# Fitting a nanobody to a bacterial four-helix bundle protein

The site on this bacterial four-helix bundle protein posed a problem of mixed chemistry. Its helices presented leucine and phenylalanine among polar and basic side chains, and the adjoining loops added an aspartate and exposed backbone groups. A nanobody had to cover the nonpolar surface without stranding polar groups away from both water and a partner.

Target sequence: MERQDLQARTKKFALHIIQLVNFIPNSLAGRVLAQQILRSGTSVGANYREACRARSAAEFISKTNIALQELEETRYWLELLQESTLLDHRQCHHLVDEVQQLIAIFVTVIKRKKQHSNLDPSV

Starting nanobody: QVQLVESGGGSVQPGGSLRLSCVVSGYTVSDLSAGWFRQVPGKGLEWVSGISYNGRYTYYADSVKGRFTISQDNAKNTVYLQMNSLKPEDTAMYYCAALLYDEDSGELKVYWGKGTQVTVSS

All structures and outcomes described here were computed, and none was tested by experiment. Residues were numbered sequentially along each chain, not by an antibody scheme.

At the start, the binder's CDR3 loop lay against the target's helices, reaching Lys12, His16, Phe23, His94 and Leu95. CDR1 and CDR2 met the target between Thr85 and Gln91, while the framework touched target Phe23, Pro25 and Asn26.

## L108T

Of the starting design and the L108T variant, the starting design was predicted to be by far the better binder. Leu108 in CDR3 had rested against target His16 and Leu95, with a backbone hydrogen bond to His16. The variant could not be placed reliably, but the shorter, more polar threonine probably left that surface poorly covered.

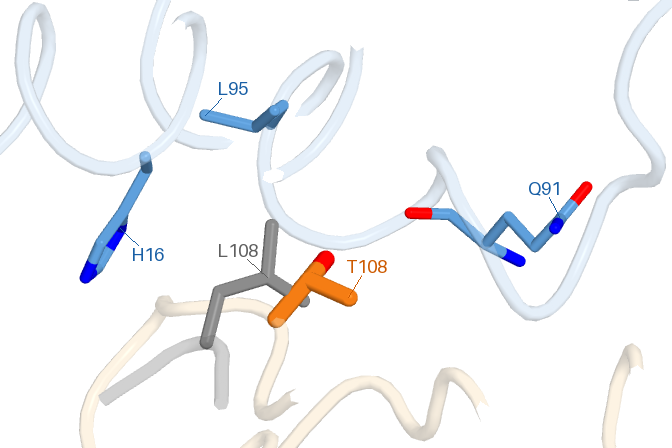
L108T laid onto the earlier pose, with the old side chain gray, the new one orange, and target His16, Gln91 and Leu95 blue. Each close-up shows one of several predicted models, with close polar atoms joined by dashes; a bond that most other predictions lack is treated as absent in the text.

## S33A and Y57N

In predicted binding, the variant with S33A and Y57N was essentially unchanged, and it was not kept. Ala33 in CDR1 still touched target Gln91 but lacked serine's hydrogen bond to Asp88. Asn57 in CDR2 only grazed target Thr85, where tyrosine had packed, and binder Ala97 lost contact with target Phe23. Either these contacts mattered little or the mutations offset each other.

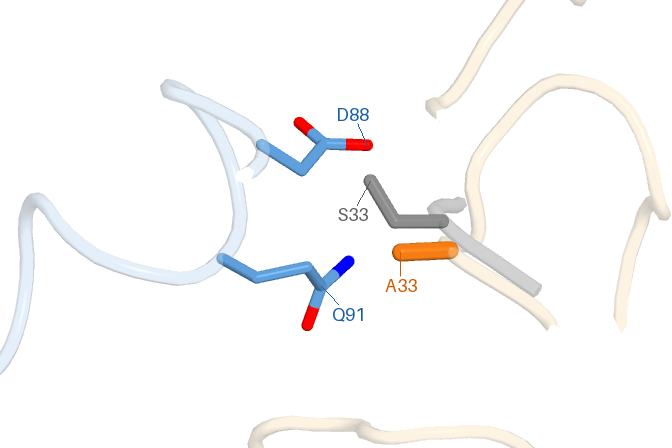
S33A beside target Asp88 and Gln91.

## Y57F and Y101D

Y57F with Y101D likely made a poorer binder than the starting design. Binder Tyr57 had lain against target Thr85, and Tyr101 in CDR3 against target His94. No dependable pose emerged. Exchanging a ring for a short carboxylate was more drastic than removing a hydroxyl, but the two effects could not be separated.

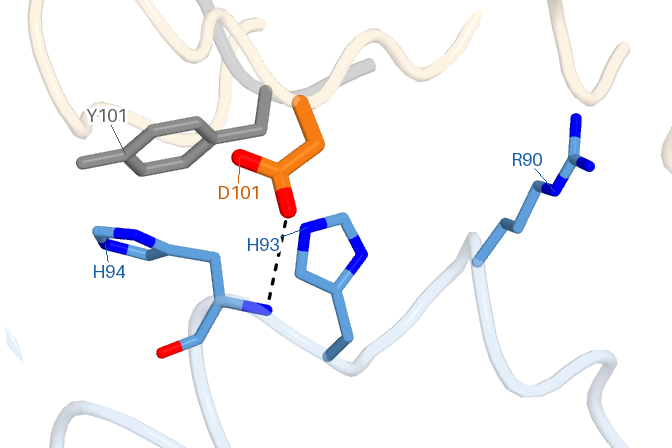
Y101D near target Arg90, His93 and His94.

## Y57H and E107R

Between the starting design and the variant with Y57H and E107R, the prediction strongly favored the former. Glu107 in CDR3 had formed a salt bridge with target Lys12 and a hydrogen bond with His16. The new contacts were uncertain. Arginine may have repelled the lysine, although the binder's smaller ring beside target Thr85 could also have contributed.

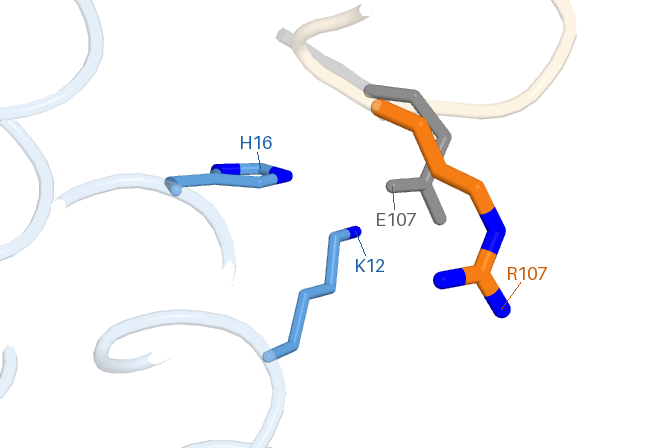
E107R with target Lys12 and His16.

## S33K and Y59F

Modelled binding of the variant with S33K and Y59F was severely impaired. Binder Ser33 had hydrogen-bonded to target Asp88, while Tyr59 in CDR2 had touched target Pro25 and bonded to the backbone of Thr85. With no trustworthy pose, crowding by the long lysine and loss of the tyrosine hydroxyl both remained plausible causes.

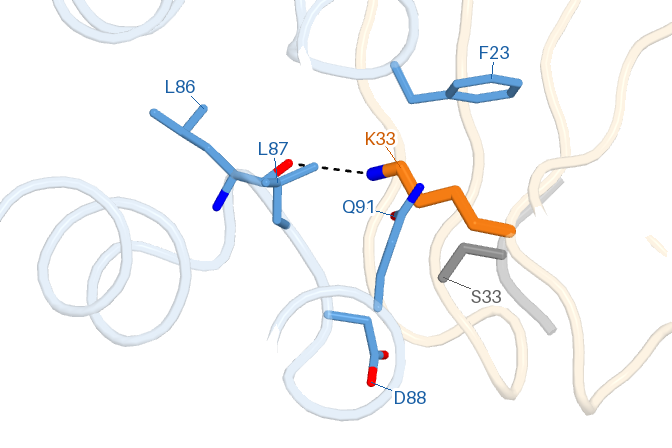
S33K among target Phe23, Asp88 and Gln91.

## Y101N

Y101N was expected to give a much poorer binder than the starting design. It removed the binder ring that had rested on target His94, and the complex could no longer be modelled with confidence. Asparagine presumably lacked the reach and flat surface of tyrosine, a reading that also fitted the earlier variant with aspartate here.

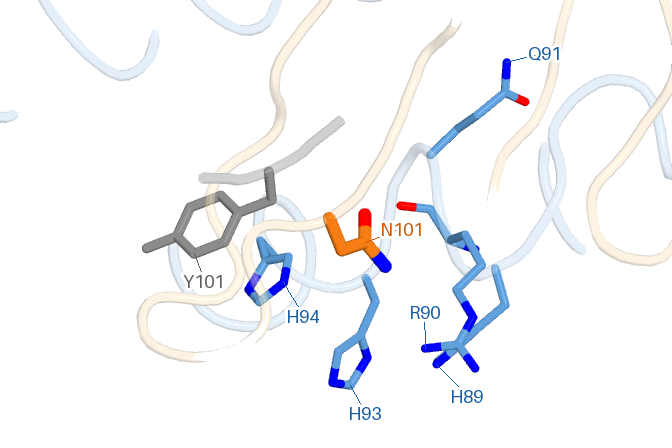
Y101N laid onto the earlier pose near target Arg90, Gln91 and His94.

## D31L and L108S

Set against the variant with D31L and L108S, the starting design was computed to bind far better. Asp31 in CDR1 had formed a salt bridge with target Arg90, which leucine could not do, and binder Leu108 had covered target His16 and Leu95. The variant's placement was unresolved. Its decline echoed L108T, though the lost charge may have shared the blame.

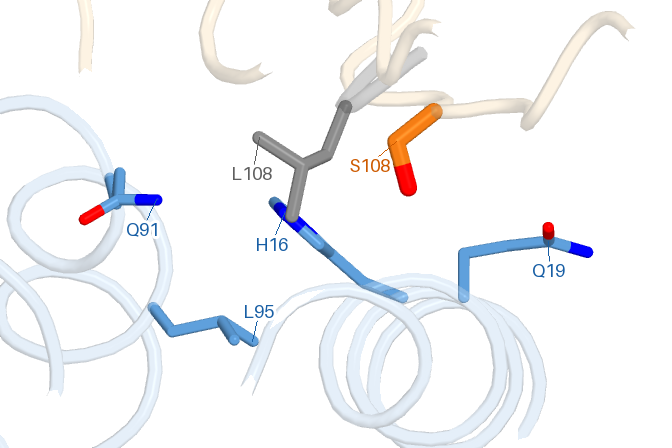
L108S near target His16, Gln19, Gln91 and Leu95.

## E107L

Predicted binding of the E107L variant was greatly weakened. Leucine offered similar bulk but could not reproduce the binder glutamate's salt bridge to target Lys12 or its hydrogen bond to His16. Although no reliable pose was found, this single mutation suggested that packing alone could not replace those polar interactions.

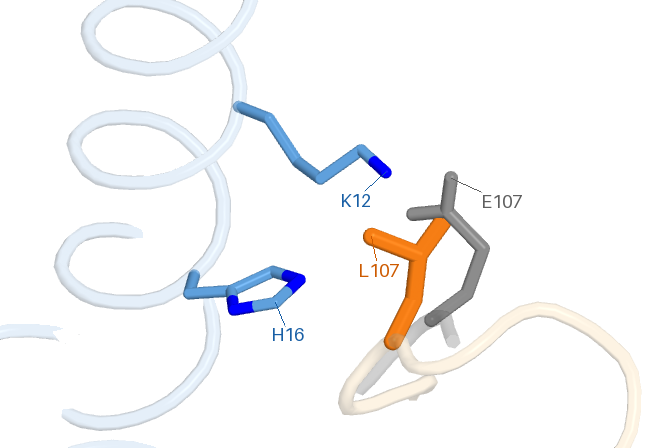
E107L beside target Lys12 and His16.

## A34S and K109R

A34S with K109R was predicted to make a better binder than the starting design, and this variant became the best design so far. Neither Ala34 in CDR1 nor Lys109 in CDR3 had touched the target steadily. The new serine brushed target Phe23, and the arginine brushed target Gln19.

Elsewhere, binder Val110 gained a backbone hydrogen bond to target Gln19, and binder Leu99 exchanged target Gln19 for Gln91. Binder Ser33 lost its bond to target Asp88, and framework Phe37 left target Phe23. The benefit may have come from this resettling of the interface, and neither mutation could be credited alone.

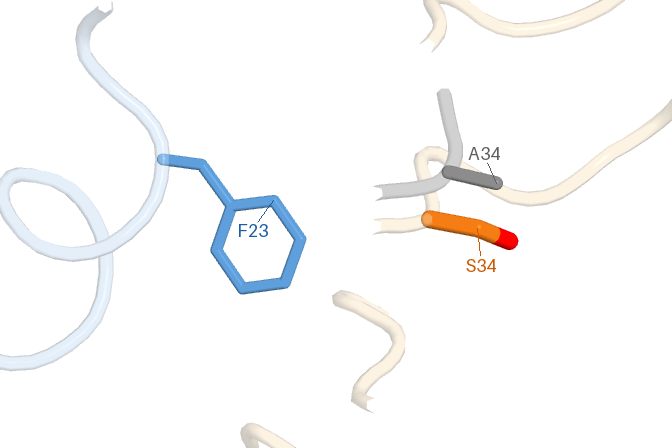
A34S with target Phe23.

## S52H and L108H

Of the best design so far and its variant with S52H and L108H, the former was much the better predicted binder. Ser52 in CDR2 had sat against target Asp88, and binder Leu108 had by now settled on target His16 and Leu20. The variant had no convincing pose. Histidine may have been too bulky for the first position, too polar for the second, or both.

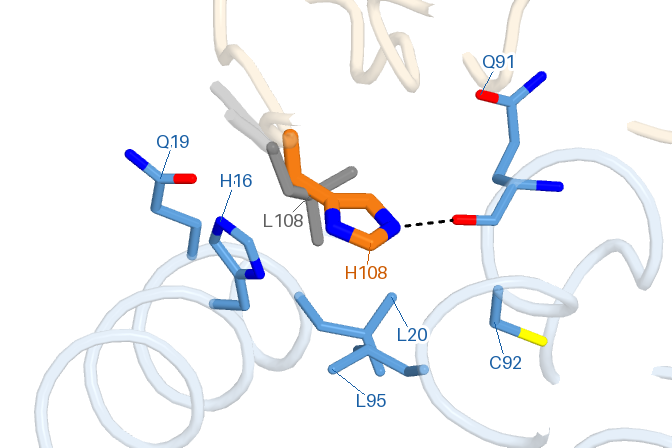
L108H among target His16, Gln19, Leu20 and Leu95.

## S33A

Computed binding of the S33A variant was improved, and the mutation was carried forward with A34S and K109R. Binder Ser33 had contacted target Phe23 and Gln91, hydrogen-bonding to the latter. Alanine kept both contacts without the bond. Binder Tyr53 also lost its backbone hydrogen bond to target Asp88, and binder Leu99 its contact with target Gln91.

These losses did not explain the gain, though a methyl group may have suited the neighboring phenylalanine better than a hydroxyl. In the earlier pairing, Y57N or the absence of A34S and K109R could have hidden that benefit.

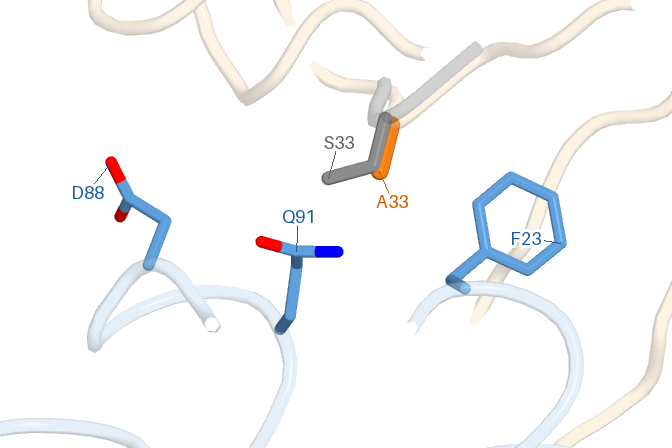
S33A beside target Phe23, Asp88 and Gln91.

## S105N

S105N left the binder likely on par with the best design so far and was not retained. Serine and asparagine at this CDR3 position both hydrogen-bonded to target Lys12 through the backbone, which probably explained the tolerance. Binder Leu99 regained contact with target Gln91 to no evident advantage.

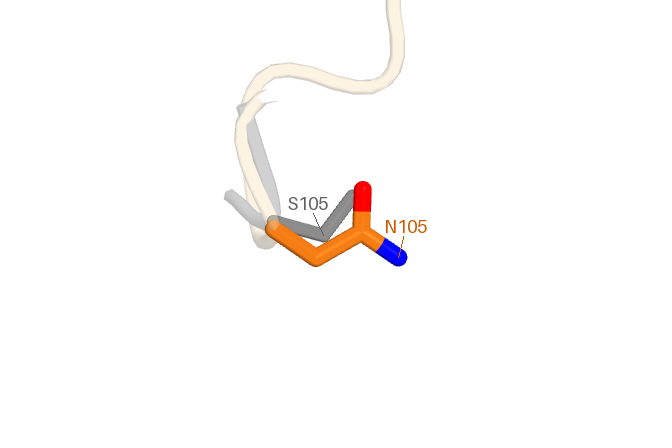
S105N, with no target residue close enough to be drawn.

## Y57H and L99N

Between the best design so far and the variant with Y57H and L99N, the former was expected to bind far better. Binder Tyr57 had leaned on target Thr85 and Asp88, and Leu99 in CDR3 on target Gln19 and Phe23. The new contacts could not be established. An amide was plausibly a poor partner for phenylalanine, but Y57H had also appeared in an earlier steep decline and could not be dismissed.

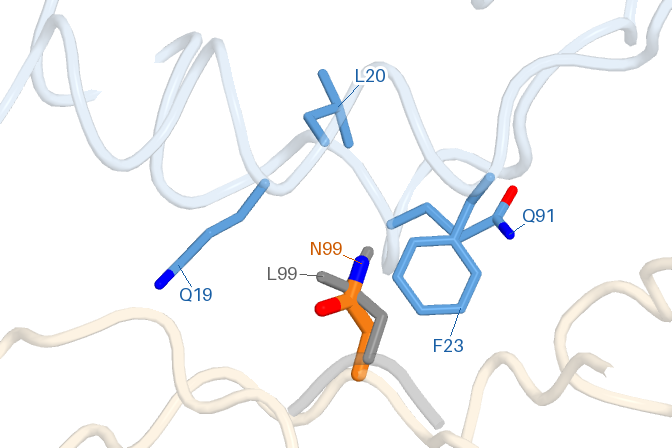
L99N near target Gln19, Leu20, Phe23 and Gln91.

## S52A

In modelled binding, the S52A variant was impaired. Binder Ser52 had fitted against target Asp88, whereas alanine scarcely reached it. The hydroxyl probably supplied a closer fit and a polar neighbor for the carboxylate, even without a steady hydrogen bond.

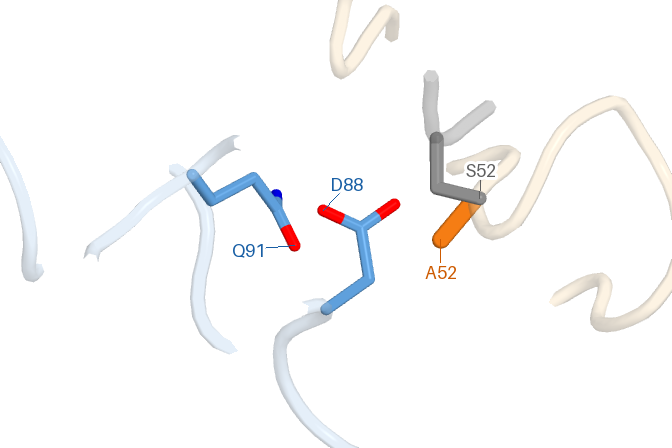
S52A with target Asp88 and Gln91.

## Y59T and A97L

Y59T with A97L was predicted to make a far poorer binder than the best design so far. Binder Tyr59 had spanned target Pro25 and Leu86 while bonding to the Thr85 backbone, and Ala97 in CDR3 had lightly touched target Phe23. No secure pose showed whether threonine fell short, leucine crowded the interface, or both.

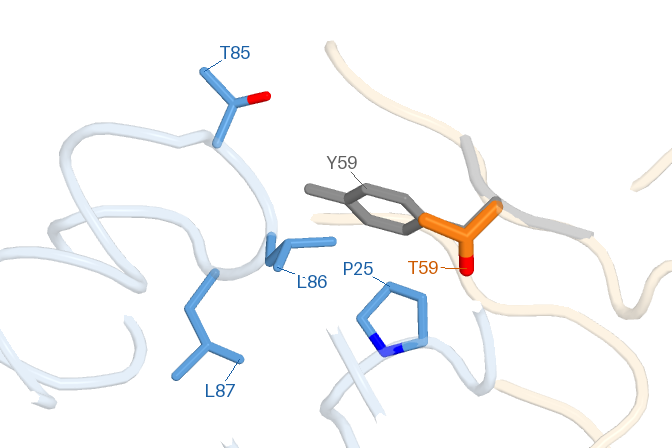
Y59T laid onto the earlier pose beside target Pro25, Thr85, Leu86 and Leu87.

## G106A

Of the best design so far and the G106A variant, neither was clearly the better predicted binder, so glycine stayed. The backbone hydrogen bond from this CDR3 position to target Lys12 persisted, suggesting that the loop accommodated a methyl group without profiting from it.

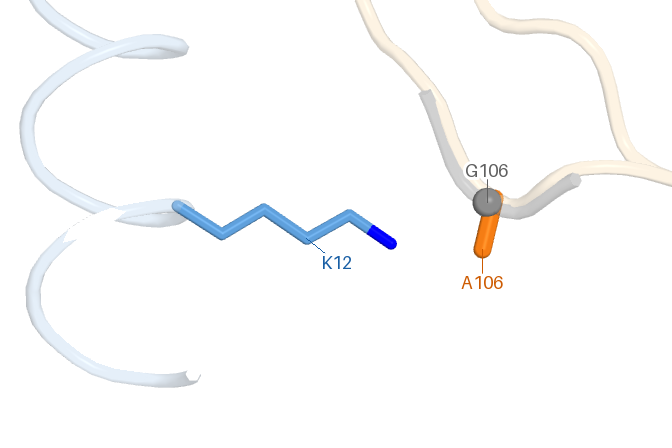
G106A beside target Lys12.

## The resulting design

The best design overall carried S33A, A34S and K109R. It was predicted to bind far better than the starting nanobody, with moderate confidence in the modelled interface.

Final nanobody: QVQLVESGGGSVQPGGSLRLSCVVSGYTVSDLASGWFRQVPGKGLEWVSGISYNGRYTYYADSVKGRFTISQDNAKNTVYLQMNSLKPEDTAMYYCAALLYDEDSGELRVYWGKGTQVTVSS

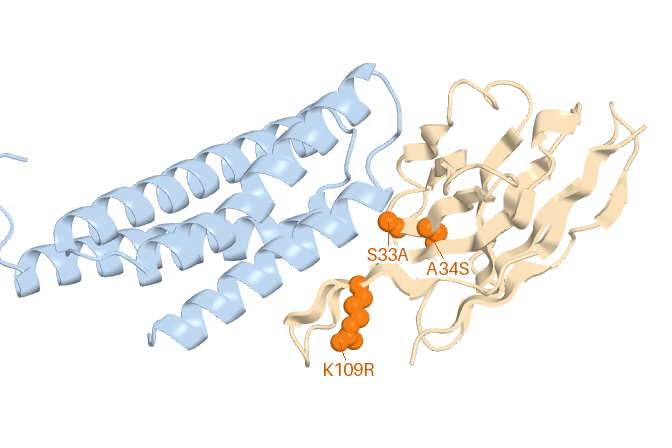
The final complex, with the target pale blue, the binder pale orange and the side chains that differ from the start as orange spheres.

## What the target asked of a binder

The predictions favored a CDR3 with aromatic Tyr101 against target His94, acidic Glu107 facing target Lys12 and His16, and hydrophobic Leu108 over target His16 and Leu95. Single mutations argued against short polar side chains at binder positions 101 and 108, and against a nonpolar one at 107. Binder positions 105 and 106, which bonded through the backbone, tolerated the modest changes tried.

Outside CDR3, the predictions preferred small, polar Ser52 beside target Asp88 and, once A34S and K109R were both present, small, nonpolar Ala33 beside target Phe23. Paired mutations gave less certain grounds for keeping the binder's Tyr59 and Leu99, and for avoiding bulk at its positions 33, 52 and 97.